# An antibody Fv against the regulatory protein ArsR

The surface that this antibody Fv covered on ArsR, a regulatory protein from Cytophagales, combined helices, strands and loops. Its helices offered methionine, leucine and histidine side chains beside an acidic patch, while its strands presented basic residues and a tyrosine.

Target sequence: MRLKNISLNYGMRVFKALSEEARVRILHLLMQNEELCISDLEHILEFTQTKTSRHVTYLKNAGLIGSRKKDQWTFYYVLDEAHEILNQILKFIKKDQNLLRDQEVYEILHSNRELAINKIENNPYRK

Starting Fv: VH: QVQLVQSGAEVKKPGASVKVSCKASGYTFTGHFINWMRQAPGQGLEWMGWIDPFNRTTKYADKFQGRVTFTLDTSISTAYMELSRLRSDDTAVYYCARALNRTRSALDYWGQGTLVTVSS VL: DVVMTQSPLSLPVTLGQPASISCRSSQSLEYLYDVDLLHWYLQKPGQSPQLLIYKASNRFSGVPDRFSGSGSGTDFTLKISRVEAEDVGVYYCMQSLYLPFTFGQGTKLEIK

Here is the predicted structure of the unmutated complex.
Amino acid sequence: MRLKNISLNYGMRVFKALSEEARVRILHLLMQNEELCISDLEHILEFTQTKTSRHVTYLKNAGLIGSRKKDQWTFYYVLDEAHEILNQILKFIKKDQNLLRDQEVYEILHSNRELAINKIENNPYRK
Amino acid sequence: QVQLVQSGAEVKKPGASVKVSCKASGYTFTGHFINWMRQAPGQGLEWMGWIDPFNRTTKYADKFQGRVTFTLDTSISTAYMELSRLRSDDTAVYYCARALNRTRSALDYWGQGTLVTVSS
Amino acid sequence: DVVMTQSPLSLPVTLGQPASISCRSSQSLEYLYDVDLLHWYLQKPGQSPQLLIYKASNRFSGVPDRFSGSGSGTDFTLKISRVEAEDVGVYYCMQSLYLPFTFGQGTKLEIK
Repeated sequence: MRLKNISLNYGMRVFKALSEEARVRILHLLMQNEELCISDLEHILEFTQTKTSRHVTYLKNAGLIGSRKKDQWTFYYVLDEAHEILNQILKFIKKDQNLLRDQEVYEILHSNRELAINKIENNPYRK
Repeated sequence: QVQLVQSGAEVKKPGASVKVSCKASGYTFTGHFINWMRQAPGQGLEWMGWIDPFNRTTKYADKFQGRVTFTLDTSISTAYMELSRLRSDDTAVYYCARALNRTRSALDYWGQGTLVTVSS
Repeated sequence: DVVMTQSPLSLPVTLGQPASISCRSSQSLEYLYDVDLLHWYLQKPGQSPQLLIYKASNRFSGVPDRFSGSGSGTDFTLKISRVEAEDVGVYYCMQSLYLPFTFGQGTKLEIK
């Protein structure tokens, strides 16, 4: 598999973003589950609102995630240009037990309908 | 209900341009990419590219780079595809389709298609 | 570009019998955590394509449960457990992991 050619500036923003465990855990969830709001991330990761907001803002300013409004919530998602490089990098750690646990928590909360994503009409990617 | 309604069929001469419209309804227009495909008569589907209505970024398949332009009018929830320097092998049905959620996703709702015929 | 190869290209089926369509990609379509970005569409005669299955195995809203998808990596299968008259048309697989998105050649399902 071949990575798309990217600028040094963009590559350095990716590397700096990935230097924090909190941001890797956020990106891991967004890559797997398409989009989540800050309250869902707080709930799944057991982060404070301040910690979650700081890291989400960092990722957005780095150009790795975007946001959009759905109903009453702001949802965050991985930007298209970041998908290929993040997919390649995160594959190396996809079996980490903490990352697997994060996704397990998501699935439990989602099946119990406790996440904001459960309240979005006509979202066929959500279960 | 999600619906994509395209403009009517067009007949063009080689060298001309065509602009196809795609009016979206039933969802938040800026929340989903709009993709463009075409299908030559009796043939399969070909992806032409996308536009993100939120920030207006575009991606064009290399084959169409330099000849195709995607634009939007968000006030009327409408996407446009313009293809220039038409050739006879551009004769096809052109489709718009919504990305299910974001980029790199399935295309969940499709317009009805617009036949563009290029003949001399 | 990722080449998507479907087989068979023509599939005559008796009403009420099962049907199976294969799709093979020239590169793995595995996205993070064993999700495959492979999707199936049906284009009924005179209509635009409609989504049947996304991410290899997830039925889209309103799609009958006689349709199922399976497979991973490079090899994928769409199955129809009991073919009905309304299932006639051309079936396409599509990959959305690599740009450009690419479709299979299509499999024309007909009632014999």

All structures and outcomes described here were computed, and none was measured. Residues are numbered sequentially along each chain, without an antibody numbering scheme.

At the start, CDR-L1 lay against target His28, Met31, Leu90 and Lys91. In CDR-H3, heavy-chain Arg104 paired with target Asp80 and Glu84, and heavy-chain Arg102 rested on target Arg68 and Tyr77. Each round edited the baseline, meaning the best design so far, and was judged against it.

## Round 1: light-chain Y31L

In the predictions, light-chain Y31L in CDR-L1 appeared to boost binding. The tyrosine had rested against target Met31 and Asn87 and hydrogen-bonded to His83, whereas leucine only grazed them.

The pose shifted, however. Neighboring light-chain Leu32 gave up target Met31 and Asn87, settled against His28 and Gln32, and made a backbone hydrogen bond to Gln32. The benefit may therefore have come from reseating the loop once the bulky ring was gone. The edit was kept.

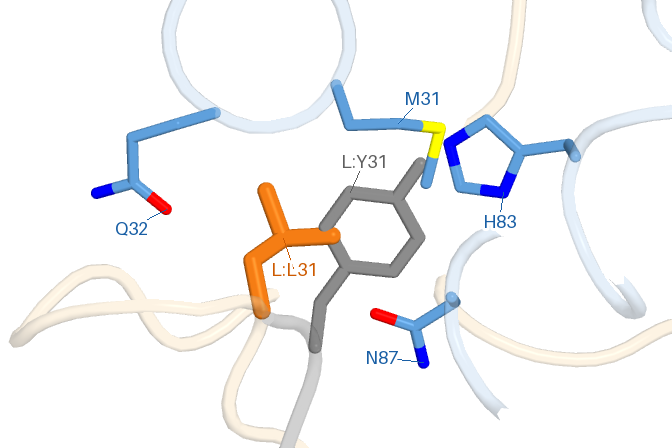
Light-chain Y31L, with the old side chain in gray, the new one in orange, and target Met31, Gln32, His83 and Asn87 in blue. Each close-up shows one of several predicted models, with close polar atoms joined by dashes; the text follows the consensus of the predictions, so the two can differ.

## Round 2: light-chain Y33L

The light-chain Y33L variant was predicted to bind about as well as the baseline. Leucine at this CDR-L1 position covered the same target residues as tyrosine: His28, Gln32, Lys94, Leu100 and Gln103. Hydrogen bonds to His28 and the Lys94 backbone disappeared, as did a salt bridge from light-chain Lys55 to target Glu34. Covering this patch apparently mattered more than those polar links. Tyrosine stayed in the baseline.

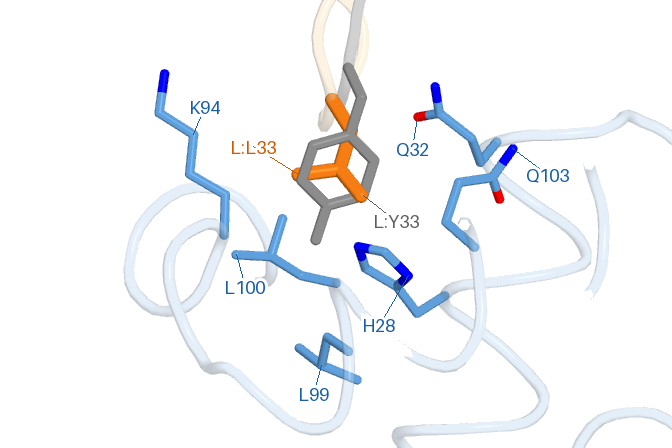
Light-chain Y33L beside target His28, Gln32, Lys94, Leu100 and Gln103.

## Round 3: light-chain L32F

With light-chain L32F introduced, the predicted affinity fell steeply. This CDR-L1 leucine had nestled among target His28, Gln32, Leu90 and Lys91. The variant could not be placed reliably on the target, so its contacts were unknown. Phenylalanine is also hydrophobic, but its larger, rigid ring may not have fitted the space. The edit was dropped.

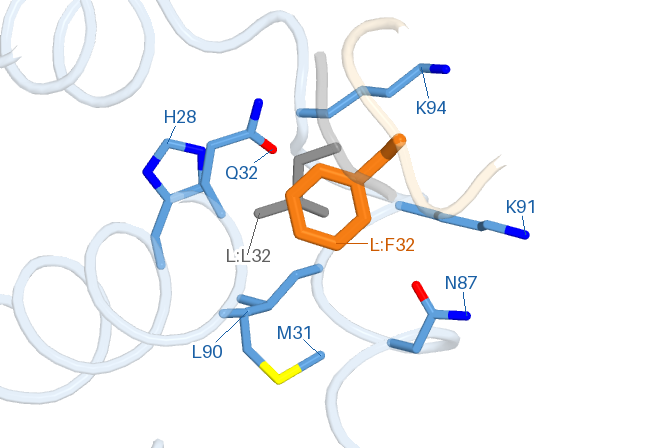
Light-chain L32F among target His28, Met31, Gln32, Leu90 and Lys91.

## Round 4: light-chain L32A

In the modelling, the light-chain L32A variant bound far less favorably than the baseline. Again no dependable arrangement of the complex emerged. Alanine's methyl group was probably too short to reach the helical surfaces that leucine had touched. Together with the phenylalanine result, this suggested a site selective for size and shape, and leucine was retained.

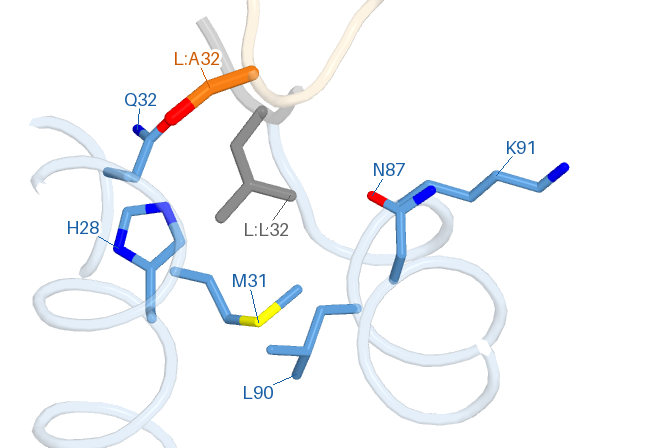
Light-chain L32A with target His28, Gln32, Asn87, Leu90 and Lys91.

## Round 5: heavy-chain F54Q

The computed outcome of heavy-chain F54Q in CDR-H2 was a gain in binding. Phenylalanine had found no lasting partner, whereas glutamine lay against target Arg68. A flexible, polar side chain plausibly suited this charged strand better than an aromatic ring. Elsewhere, light-chain Leu32 added a backbone hydrogen bond to target Lys94. The edit joined the baseline.

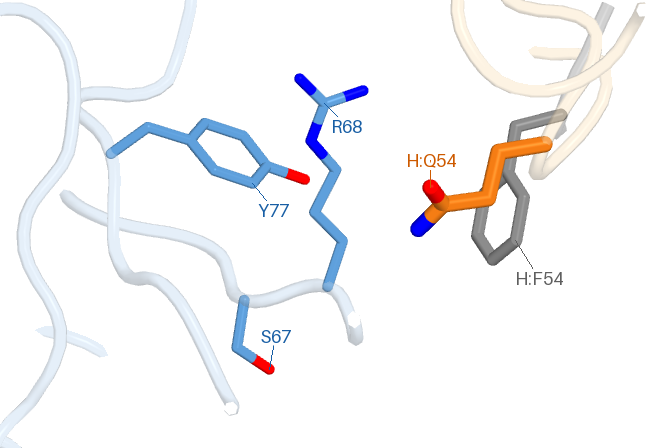
Heavy-chain F54Q near target Ser67, Arg68 and Tyr77.

## Round 6: light-chain L31S + L99R

In the light-chain L31S + L99R variant, predicted recognition of the target was far poorer. Light-chain Leu31 had only brushed the target, while light-chain Leu99 in CDR-L3 had made a backbone hydrogen bond to target Glu84.

The new complex was too uncertain to interpret. Serine may have unsettled CDR-L1, or arginine may have been repelled by the target's basic amino terminus, but neither edit was tested alone. Both were discarded.

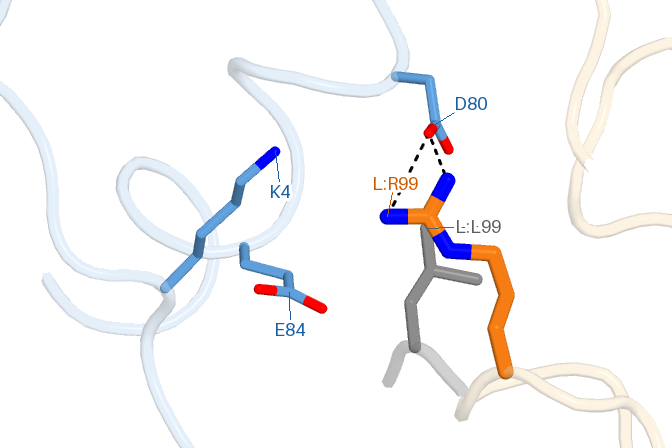
Light-chain L99R with target Lys4, Asp80 and Glu84.

## Round 7: heavy-chain R102V + light-chain L99S

According to the calculations, heavy-chain R102V + light-chain L99S boosted binding greatly. The CDR-H3 arginine had hydrogen-bonded to target Tyr77, but it also held a positive charge close to target Arg68. Valine kept contact with Tyr77 and touched Glu34 without that likely repulsion.

Light-chain Ser99 preserved the backbone hydrogen bond to target Glu84 and added one to Arg2. Heavy-chain Lys59 also gained a salt bridge with target Asp80. Relief of charge repulsion was a plausible cause, although the two edits' shares could not be separated. Both were carried forward.

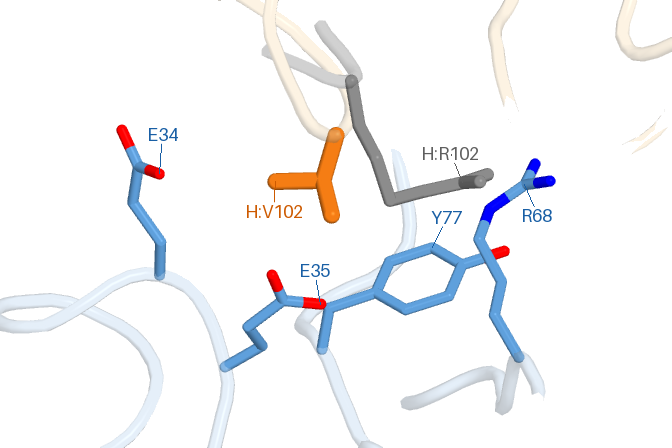
Heavy-chain R102V among target Glu34, Glu35, Arg68 and Tyr77.

## Round 8: heavy-chain F33Q + R104P

The heavy-chain F33Q + R104P variant was expected to bind far less avidly than the baseline. Phe33 in CDR-H1 had merely skimmed target Arg68. Arg104 in CDR-H3 had formed salt bridges with target Asp80 and Glu84 and leaned on His83.

No trustworthy binding geometry was found for the variant. Proline cannot form those bridges and restricts the backbone, which made it the likelier culprit, though glutamine may have contributed. Neither edit was kept.

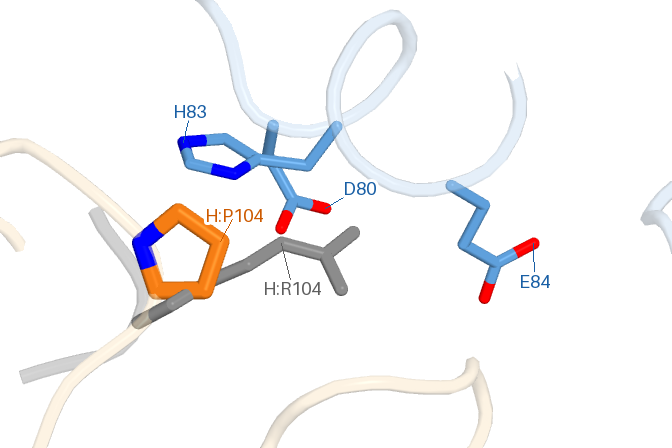
Heavy-chain R104P beside target Asp80, His83 and Glu84.

## Round 9: light-chain S99Y

With light-chain S99Y in place, the modelled affinity fell. Serine's backbone hydrogen bonds to target Arg2 and Glu84 gave way to a tyrosine that pressed against Asp80 and hydrogen-bonded to it. Meanwhile, heavy-chain Lys59 lost its salt bridge to that aspartate, and heavy-chain Asn101 lost hydrogen bonds to target Glu35 and Lys70. The large ring seemed to compete for a residue that was already well engaged. Serine remained.

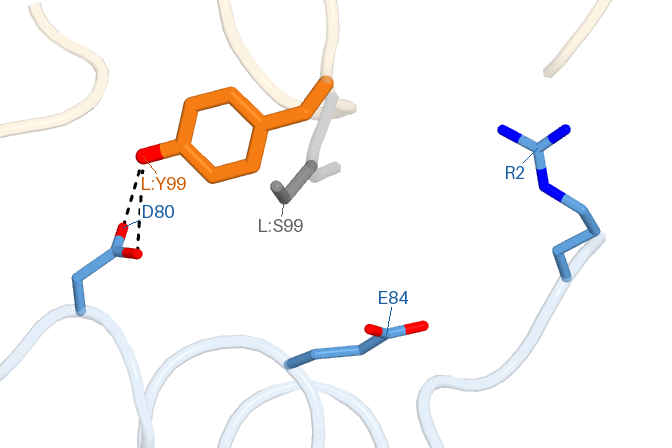
Light-chain S99Y near target Arg2, Asp80 and Glu84.

## Round 10: heavy-chain G31D + N101G + light-chain E30D

In models of the complex, the variant with heavy-chain G31D + N101G + light-chain E30D bound more favorably than the baseline. The CDR-H1 glycine had scarcely reached target Arg68. Aspartate there made a backbone hydrogen bond to Arg68, lay against Lys70 and formed a salt bridge with Arg126. In CDR-L1, light-chain Asp30 kept the backbone hydrogen bond to target Lys91 and added a salt bridge to it.

In CDR-H3, glycine surrendered asparagine's hydrogen bonds to target Glu34, Glu35 and Lys70. The new charge pairs may have outweighed that loss, or glycine may have eased the loop's fit. All three edits entered the baseline.

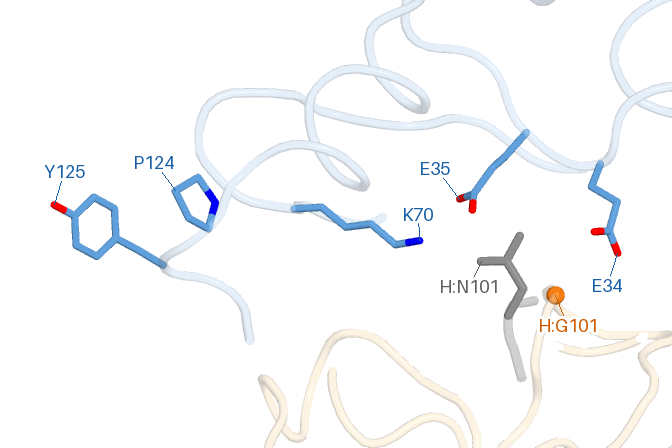
Heavy-chain N101G with target Glu34, Glu35, Lys70, Pro124 and Tyr125.

## Round 11: heavy-chain D31E + R98S + R104K

The predicted outcome of heavy-chain D31E + R98S + R104K was a large loss of binding. The longer glutamate lost the salt bridge to target Arg126 and came near the like charge of target Asp71. Lysine still paired with target Asp80, but lacked arginine's bridge to Glu84 and its hydrogen bond to the Asp80 backbone.

At the base of CDR-H3, serine hydrogen-bonded to target Tyr125, where heavy-chain Arg98 had made no steady contact. Reach and geometry probably mattered as well as charge, but no single edit could be blamed. The set was rejected.

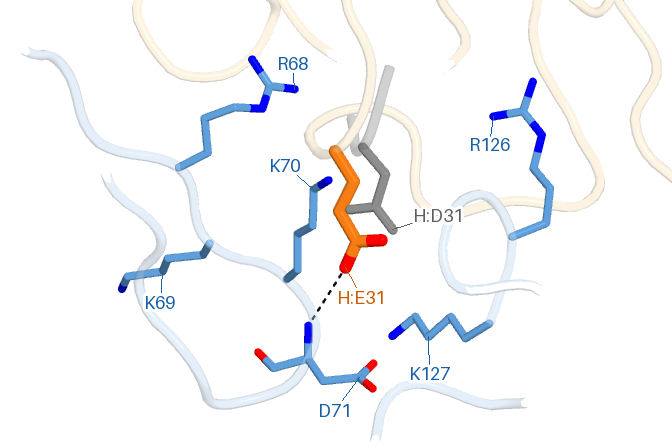
Heavy-chain D31E among target Arg68, Lys70, Asp71 and Arg126.

## Round 12: heavy-chain Q54D

In the heavy-chain Q54D variant, computed recognition was poorer. Aspartate still touched target Arg68 but formed no salt bridge, and it lost glutamine's contact with Lys69 and hydrogen bond to that residue's backbone. Adjacent heavy-chain Asn55 also released the backbone of target Ser67. Although the strand was basic, glutamine's length and ability to donate a hydrogen bond seemed more useful than a negative charge. Glutamine stayed.

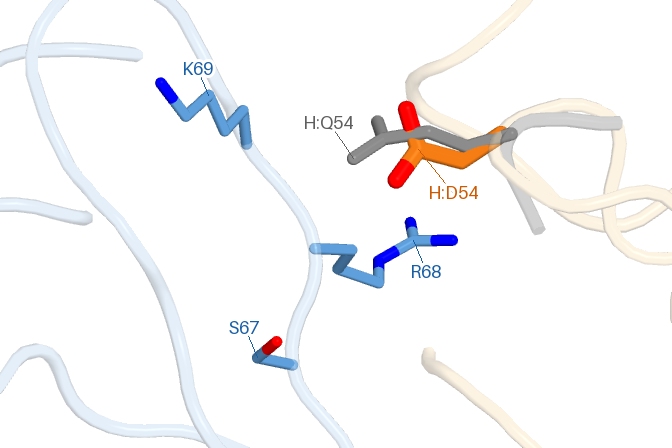
Heavy-chain Q54D alongside target Ser67, Arg68 and Lys69.

## Round 13: heavy-chain T28D + K59R + R104M

In the predictions, heavy-chain T28D + K59R + R104M appeared to compromise binding. In CDR-H1, aspartate lost threonine's faint contact with target Arg126. In CDR-H2, arginine behaved much like lysine, pairing with target Asp80 while remaining near the like charge of Lys4.

In CDR-H3, methionine lay against target Glu34 and His83 but could not replace the salt bridges to Asp80 and Glu84. That loss was the most plausible cause, although it was not isolated. The baseline was unchanged.

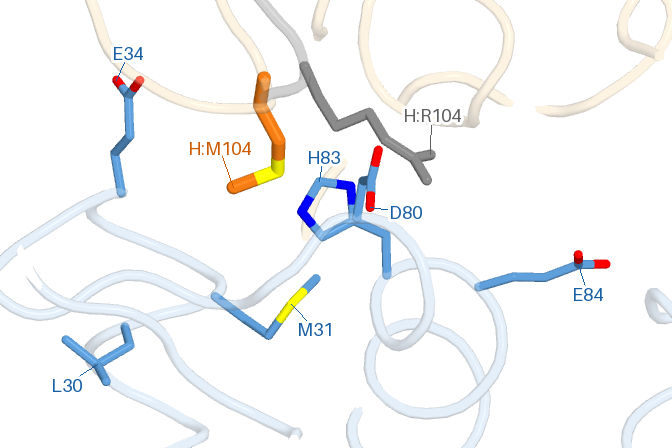
Heavy-chain R104M with target Glu34, Asp80, His83 and Glu84.

## Round 14: light-chain Q27V

The light-chain Q27V variant was predicted to bind about as avidly as the baseline. Glutamine and valine at this CDR-L1 position both rested on target Met1, suggesting a peripheral contact with little preference between them. The edit was not adopted.

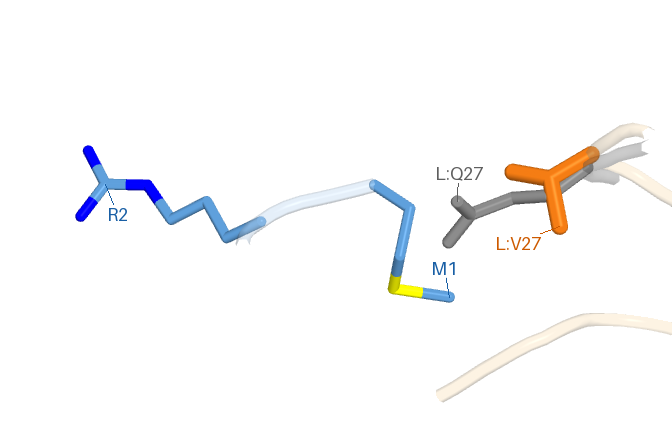
Light-chain Q27V beside target Met1 and Arg2.

## The resulting design

The best design came from round 10 and was predicted to bind far better than the start. It carried heavy-chain G31D + F54Q + N101G + R102V and light-chain E30D + Y31L + L99S.

Final Fv: VH: QVQLVQSGAEVKKPGASVKVSCKASGYTFTDHFINWMRQAPGQGLEWMGWIDPQNRTTKYADKFQGRVTFTLDTSISTAYMELSRLRSDDTAVYYCARALGVTRSALDYWGQGTLVTVSS VL: DVVMTQSPLSLPVTLGQPASISCRSSQSLDLLYDVDLLHWYLQKPGQSPQLLIYKASNRFSGVPDRFSGSGSGTDFTLKISRVEAEDVGVYYCMQSLYSPFTFGQGTKLEIK

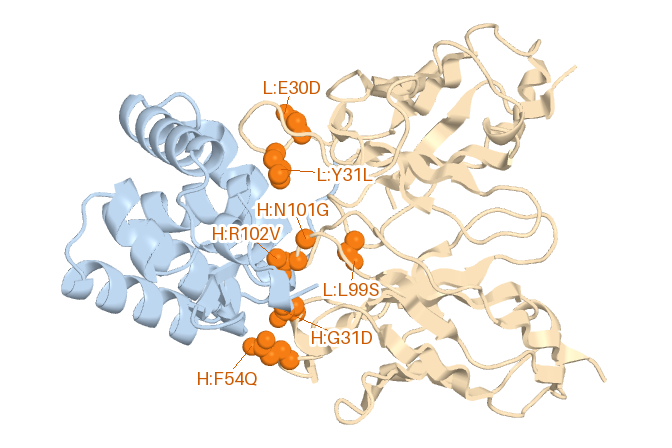
The whole final complex, with the target in pale blue, the binder in pale orange and side chains that differ from the start as orange spheres.

## What ArsR wanted from a binder

Against the helices bearing target His28 and Leu90, the predictions favored leucine at light-chain position 32 over both phenylalanine and alanine. Leucine was preferred to tyrosine at light-chain position 31, and either served at position 33.

At target Asp80 and Glu84, they favored keeping heavy-chain Arg104, which bridged both acids. Every variant that replaced it fared worse, although each also carried other edits. Nearby, at light-chain position 99, a small serine was preferred to a bulky tyrosine.

Along the basic strand, heavy-chain Gln54 outperformed both phenylalanine and aspartate. Uncharged heavy-chain Val102 beside target Arg68 was favored as part of a combination, as were heavy-chain Gly101 and the short acids at heavy-chain position 31 and light-chain position 30, facing target Arg126 and Lys91. Overall, the predictions argued against resizing light-chain Leu32, crowding target Asp80, bringing like charges together near the strand, and assuming that side chains of equal charge were interchangeable.